The target is the large ribosomal subunit protein uL14 of Nautilia profundicola. The site is a patch of strands bearing valine, isoleucine and phenylalanine side chains, with lysines both on the strands and in the adjoining loops. The binder is an antibody Fv.

Target sequence: MIQPFTRLKVADNSGAKEIMCIKVLGGSKRRYASVGDIIVASVKKALPNGKIKKGQVVKAVIVRTKKEVQRENGSLIRFDDNAAVIIDAKKEPIGTRIFGPIAREVRYEGFQKITSLAPEVL

Starting design: VH: QVQLVQSGAEVKKPGASVKVSCKAFGYTFLDYAIHWVRQAPGQGLEWVGWIYPEYEHTNYAQKFQGRVTMTRDTSISTAYMELSRLRSDDTAVYYCARLNDEYFYLDIWGQGTMVTVSS VL: DIQMTQSPSSVSASVGDRVTIACRASESVGGWLNWYQQRPGKAPQLLIYAADDLHSGVPSRFSGSGSGTDFTLTINSLQPEDFATYYCQQSNNIPYTFGGGTKLEIK

Co-folded model of the target and the binder:
Amino acid sequence: MIQPFTRLKVADNSGAKEIMCIKVLGGSKRRYASVGDIIVASVKKALPNGKIKKGQVVKAVIVRTKKEVQRENGSLIRFDDNAAVIIDAKKEPIGTRIFGPIAREVRYEGFQKITSLAPEVL
Amino acid sequence: QVQLVQSGAEVKKPGASVKVSCKAFGYTFLDYAIHWVRQAPGQGLEWVGWIYPEYEHTNYAQKFQGRVTMTRDTSISTAYMELSRLRSDDTAVYYCARLNDEYFYLDIWGQGTMVTVSS
Amino acid sequence: DIQMTQSPSSVSASVGDRVTIACRASESVGGWLNWYQQRPGKAPQLLIYAADDLHSGVPSRFSGSGSGTDFTLTINSLQPEDFATYYCQQSNNIPYTFGGGTKLEIK
């Protein structure tokens, strides 16, 4: 589960490579985030000369977590890393490509564009 | 009622420090970042920095790095900005404002605190 | 730092006029652009966020447009209470810089 100070890979080609969670969005008492949730994060690693710069604060949607996600049929899914995709003010992805698989919950949380750009939706 | 109430005007000499307070009412203080923005007389708005009060995450504009410290006291829902080694060009109204993290805008502003630096 | 340039620096207009204020960023800020109104002696107040979304309680005569580097605030049918200075602000990257302001004077 994702909380403040958790570091995540950036699973897009926005130019950011690693982010650190500052705050979990979605309610005044929300402390933890999972796939499909939005976080506020600071950029800890970025490509030189990219659109996204180290130290920048971004919004990102979580697309993979190491912590298991329980599905309605009782099955569990988890990933090898924690990863997120950076979004703009209109909740659209900034990048044009998504790297690696993403959780299907991302689609049901309203991020269809992100799921359409992903190579695999699990 | 949601509001931010700041401490009163201050007159300081060059080289001194000033600490401005910003008390939050009507909302959960820990849930929102507080930004500090200043405005020199007859001039535009200048961003100073921000604090996320729950974990005291701070960020300062490069111009103020090393001279500004932002803190808070969560027991009284109050944020503080301290600016040290004051110069005459630090004379300004200092505002605190609440950030809405959904769209990164400042929705509630304090009334402002005039800080005058004169010899 | 991202530089925000507003034009014009001032404008004089009559009640009922349409006024357009431009804001240009030195590099793309996507849609992370806000507009504030500041009446004399008062703190700024949010008008528009995310380039074109009207803040709650703001009259519909205010509208915003743009993305990337070029943004516009439009006031349709100017009212006497619209006498103020208007600031754009980018919230894409720290420091969250403001434009230099546009002073609107009503005849």

All structures and changes in binding described here are computed, not measured. The prefixes H: and L: mark the antibody's heavy and light chains, and unprefixed residues belong to the target. Numbering runs sequentially along each chain and follows no antibody scheme.

In the first round, the L:W32R mutant looks like a step backward in predicted binding. L:Trp32, in CDR-L1, rests against Lys59, Asp88 and Ala89, whereas the arginine variant cannot be placed on the target with confidence. Exchanging a broad ring for a positive charge near Lys59 plausibly costs packing and adds repulsion. The starting design stands.

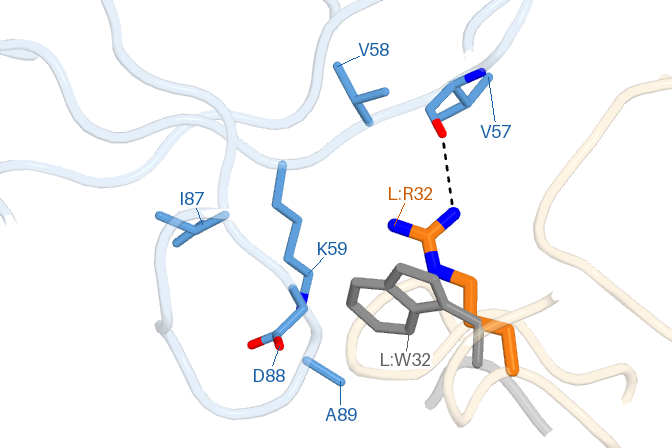
L:W32R near Lys59, Asp88 and Ala89, with the old side chain in gray, the new one in orange and target residues in blue. Here and below, any dashes link polar atoms that lie close in one sampled model; the text follows the consensus of the predictions, so the two can differ.

Round two builds H:H57L and H:E102D into the starting design, and the variant is predicted to bind slightly more strongly. In CDR-H2, H:His57 lies against Phe5 and Ile22, and leucine keeps only Ile22, a natural aliphatic partner. In CDR-H3, the shorter H:Asp102 retains the backbone hydrogen bond to Lys59 but gives up the glutamate's salt bridge with Lys91. These contacts do not explain the small gain, and neither mutation can be credited alone. Both are carried forward.

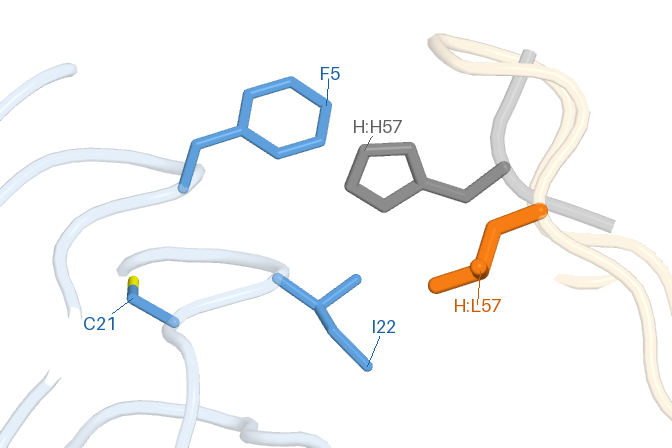
H:H57L beside Phe5 and Ile22.

Round three pairs H:Y52Q with L:Y96L, and the computed call is far worse. Beforehand, H:Tyr52 of CDR-H2 leans on Ile22 and L:Tyr96 of CDR-L3 grazes Val57 of the target; afterward, no reliable binding arrangement emerges. Removing both rings may leave the hydrophobic strand surface poorly covered, although the loss cannot be divided between them. Neither mutation is kept.

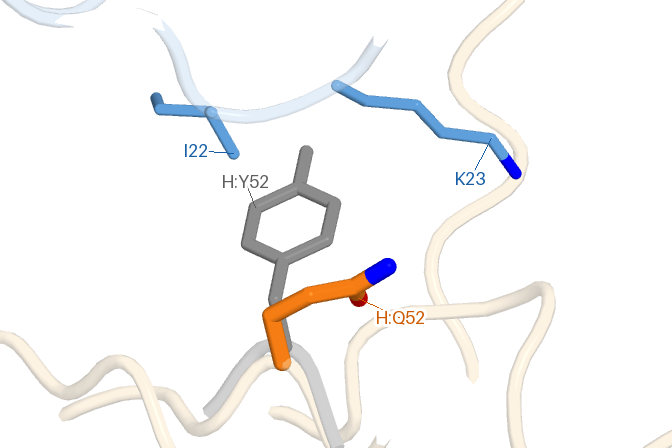
H:Y52Q near Ile22 and Lys23, with the earlier binder superimposed on the variant's model.

With L:Y96W applied in round four, binding is expected to hold about level. The tyrosine's faint contact with Val57 goes, and tryptophan finds no lasting partner. Elsewhere, H:Asp31 gains a hydrogen bond to Ser28 while H:Tyr103 leaves Ala89. L:Tyr96 appears to contribute little through direct contact, and the best design so far is unchanged.

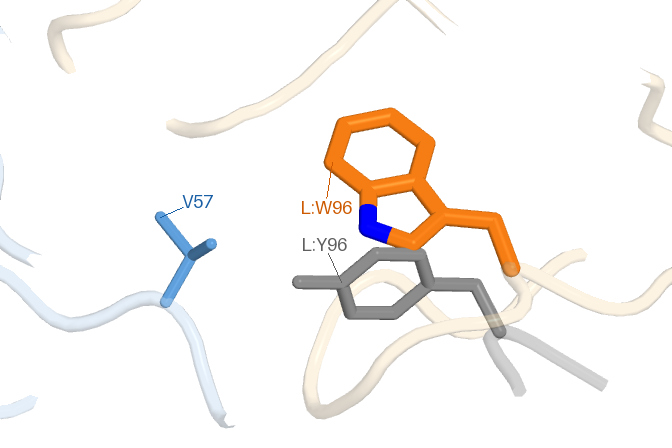
L:Y96W shown with Val57.

In round five, the mutant carrying L:G30Y and L:W32Y looks like a large improvement in predicted binding. L:Gly30 has no consistent contact, but L:Tyr30 packs against the target's Ile94 and pairs its backbone with that of Ala89. L:Tyr32 preserves the tryptophan's packing on Asp88 and Ala89 and adds a hydrogen bond to the backbone of Ile87, a role that suits a ring tipped with a hydroxyl. Together they seem to fasten CDR-L1 to the target's main chain where a strand runs into a loop. Their separate shares are unknown, and both join the best design so far.

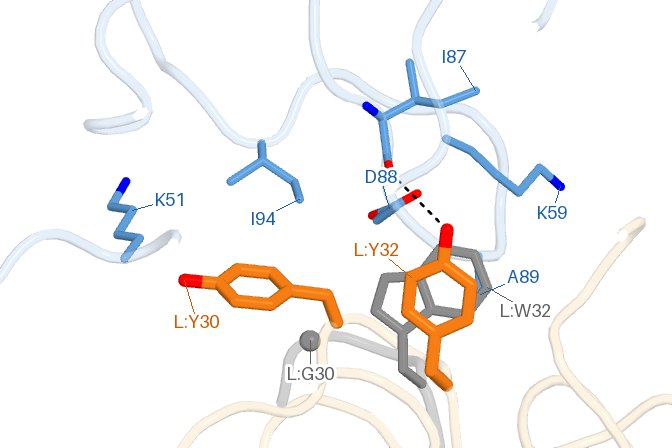
L:G30Y and L:W32Y among target residues Ile87, Asp88, Ala89 and Ile94.

The H:Y55E variant of round six, built from this new best design, is predicted to be neither stronger nor weaker. H:Tyr55 in CDR-H2 covers Pro4 and Phe5, while glutamate reaches only Phe5. Polar contacts appear elsewhere, including a salt bridge from L:Glu27 to Lys53, and may offset the lost packing. A ring seems dispensable here, but with no gain from replacing it, the tyrosine stays.

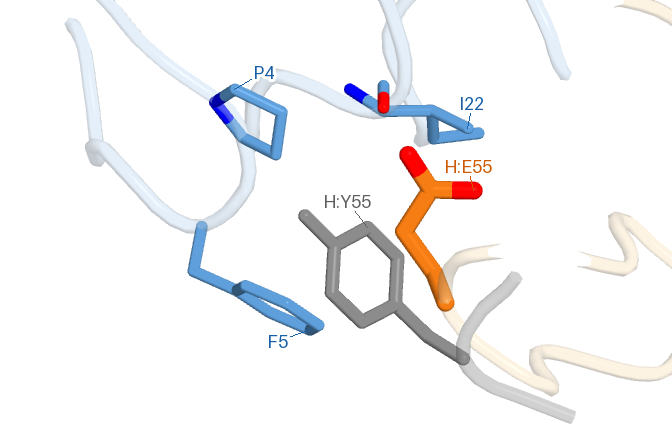
H:Y55E next to Pro4 and Phe5.

For H:Y55W with L:Y30V, in round seven, the prediction is far worse. Tryptophan meets Pro4 and Phe5 just as tyrosine does. L:Val30, however, touches Asp88 in place of the target's Ile94 and lacks the backbone bond to Ala89, and neighboring L:Tyr32 loses its bond to Ile87. A short, branched side chain may unsettle CDR-L1, though CDR-H2 contacts also shift and the tryptophan cannot be cleared of blame. Both mutations are dropped.

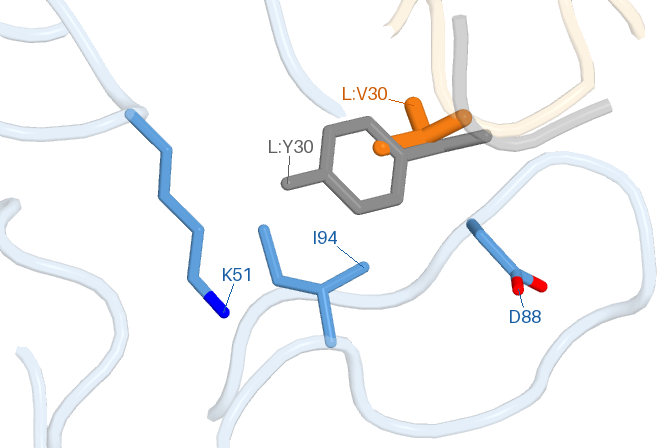
L:Y30V with the target's Lys51, Asp88 and Ile94.

With L:Y30D and L:N93Q applied in round eight, modelled binding is greatly reduced. L:Asp30 keeps the contacts with Ala89 and Ile94 and even adds a salt bridge to Lys51, while L:Gln93 lies against Gln56 as the asparagine does. The local contacts therefore do not account for the drop. Farther off, some hydrogen bonds form, but L:Tyr32 again loses Ile87, H:Leu57 leaves Ile22 and H:Phe104 leaves Val57. Those losses, or the cost of stripping water from a carboxylate, may outweigh the new charge pair. The variant is set aside.

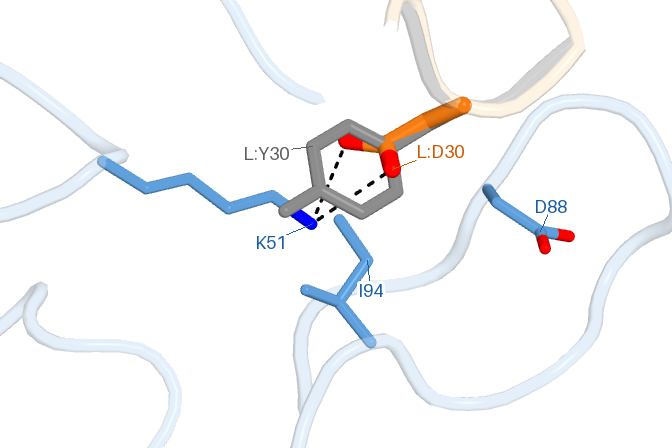
L:Y30D near the target's Lys51, Asp88 and Ile94.

The round nine mutant, L:Y32V with L:I94Y, looks like a long step backward in the predictions, and its placement on the target is uncertain. Valine has neither the ring nor the hydroxyl of L:Tyr32, which engages Ile87, Asp88 and Ala89. In CDR-L3, L:Ile94 only brushes Gly55, and a bulkier tyrosine might crowd that spot. Either could be responsible, though the first round also suggests that light-chain position 32 needs an aromatic residue. Neither is retained.

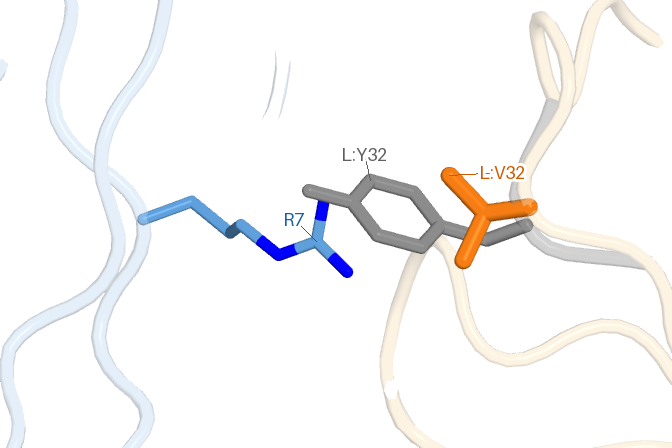
L:Y32V shown with Arg7, the earlier binder overlaid on the variant's model.

Round ten introduces L:Y30H alone into the best design so far, giving a binder of about equal predicted strength. Histidine reproduces both the backbone bond to Ala89 and the packing on the target's Ile94. Elsewhere, L:Glu27 pairs with Lys53, while H:Trp50 and H:Leu57 slip from Val57 and Ile22. Set beside the valine and aspartate variants, this suggests that a flat ring matters more here than the tyrosine hydroxyl. L:Tyr30 remains.

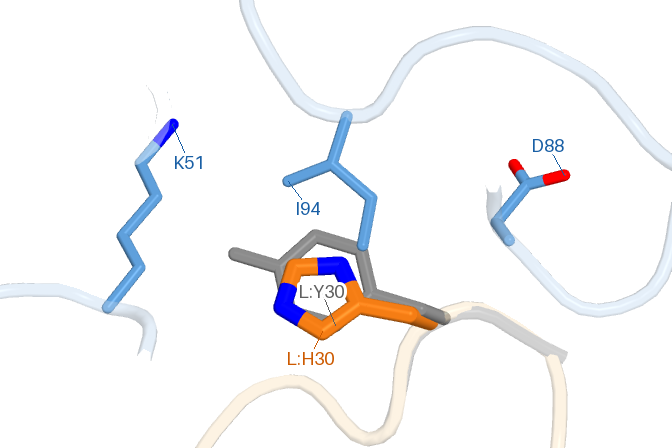
L:Y30H alongside the target's Lys51, Asp88 and Ile94.

Round eleven tests H:L57M, and the computed call is no real difference. The longer, flexible methionine keeps the leucine's contact with Ile22 and also reaches Phe5. Other contacts form, such as H:Tyr52 with Lys23, but H:Phe104 loses Val57. Since the original histidine also touches Phe5, reaching that ring from this position appears to be worth little. Leucine is retained.

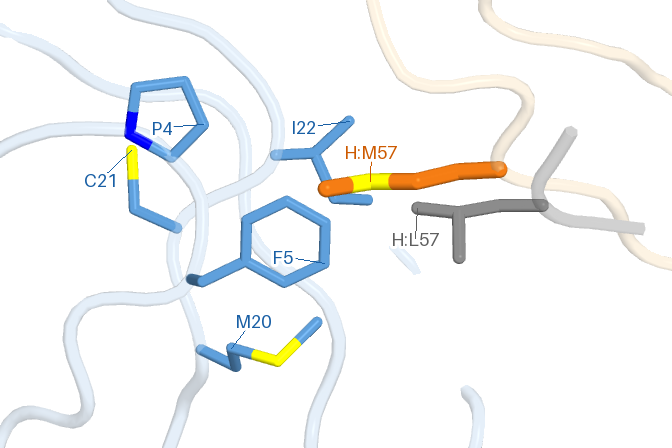
H:L57M near Pro4, Phe5 and Ile22.

With H:Y103G applied in round twelve, binding is predicted to be enhanced. H:Tyr103 in CDR-H3 sits against Ala89, whereas glycine merely skims Lys59, so direct contacts do not explain the gain. Removing the ring may relieve crowding around Ala89, which CDR-L1 also engages, or let the loop settle more comfortably between H:Asp102 and H:Phe104. The mutation enters the best design so far.

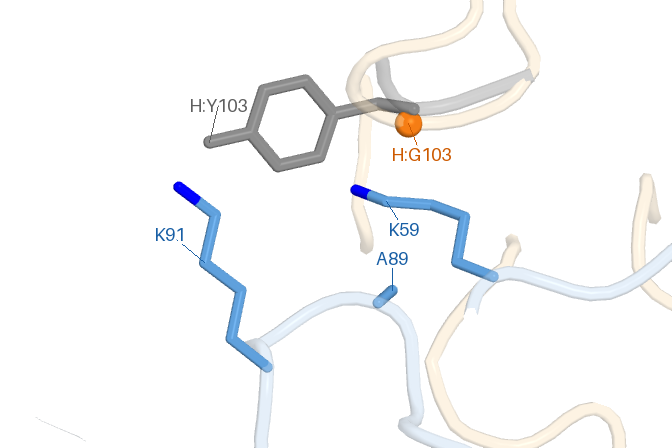
H:Y103G with Lys59, Ala89 and Lys91.

In round thirteen, the mutant combining L:N92G and L:I94L looks like a wash in modelled binding. L:Asn92 hydrogen-bonds to Gln56 through both backbone and side chain, and glycine hardly meets it. However, L:Leu94 makes a backbone bond to Gln56 where isoleucine has no stable contact, so CDR-L3 may simply trade one hold for another. L:Tyr30 also gains contacts with Lys51 and Ile52, while CDR-H2 loses packing on Ile22 and Val57. The pair is not adopted.

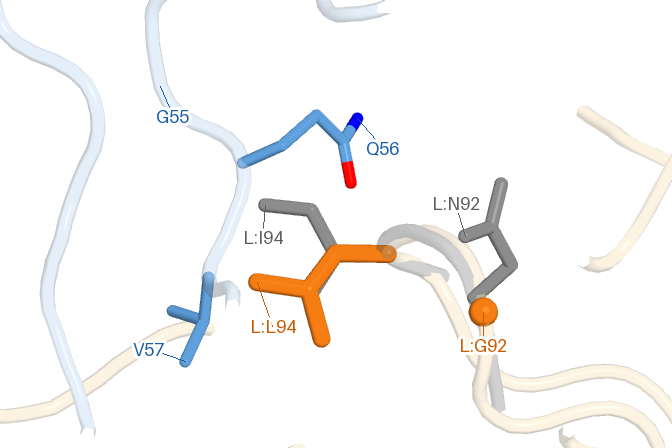
L:N92G and L:I94L beside Gly55, Gln56 and Val57.

Round fourteen builds H:G103A and L:I94L into the best design so far, and predicted binding is neither stronger nor weaker. Alanine adds a light touch on Ala89 to the glycine's on Lys59, and L:Leu94 grazes Gly55 and Val57 where isoleucine has no steady partner. Heavy-chain contacts elsewhere are both gained and lost. The tolerance of alanine suggests that small size, more than glycine's special flexibility, is what suits heavy-chain position 103. Neither mutation is kept.

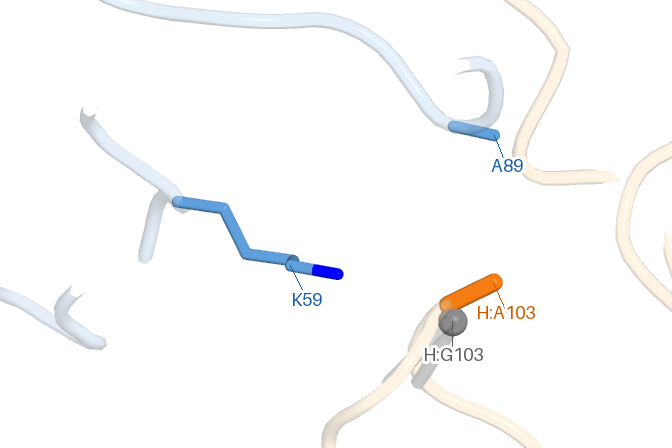
H:G103A next to Lys59 and Ala89.

The best design overall is thus the one from round twelve, which carries H:H57L, H:E102D, H:Y103G, L:G30Y and L:W32Y. It is predicted to bind far better than the start, and its interface is modelled with confidence.

Final design: VH: QVQLVQSGAEVKKPGASVKVSCKAFGYTFLDYAIHWVRQAPGQGLEWVGWIYPEYELTNYAQKFQGRVTMTRDTSISTAYMELSRLRSDDTAVYYCARLNDDGFYLDIWGQGTMVTVSS VL: DIQMTQSPSSVSASVGDRVTIACRASESVYGYLNWYQQRPGKAPQLLIYAADDLHSGVPSRFSGSGSGTDFTLTINSLQPEDFATYYCQQSNNIPYTFGGGTKLEIK

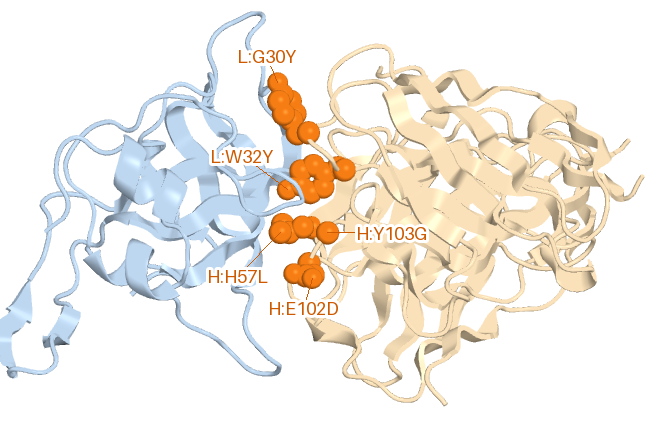
The final complex, with the target in pale blue, the binder in pale orange and side chains that differ from the start as orange spheres.

Against this target, the predictions favor aromatic residues in CDR-L1. Tyrosine at light-chain position 32 covers Asp88 and Ala89 while bonding to the nearby backbone, and tyrosine or histidine at position 30 packs on the target's Ile94 and pairs with the backbone of Ala89. Over the strands, the favored design spreads hydrophobic side chains: H:Trp50 and H:Phe104 on the valines, and H:Tyr52 and H:Leu57 on Ile22. Heavy-chain position 103 is best kept small, while positions 55 and 57 allow some variety.

Acidic residues answer the lysines, with H:Asp101 meeting Lys23, H:Asp102 meeting Lys59, and L:Asp52 and L:Asp53 meeting Lys90, although no round tests removing those charges. CDR-L3 supplies hydrogen bonding to Gln56. The predictions disfavor variants that put charged or short branched side chains in place of the CDR-L1 rings, even when a new salt bridge forms, and they disfavor removing the rings of H:Tyr52 and L:Tyr96 together.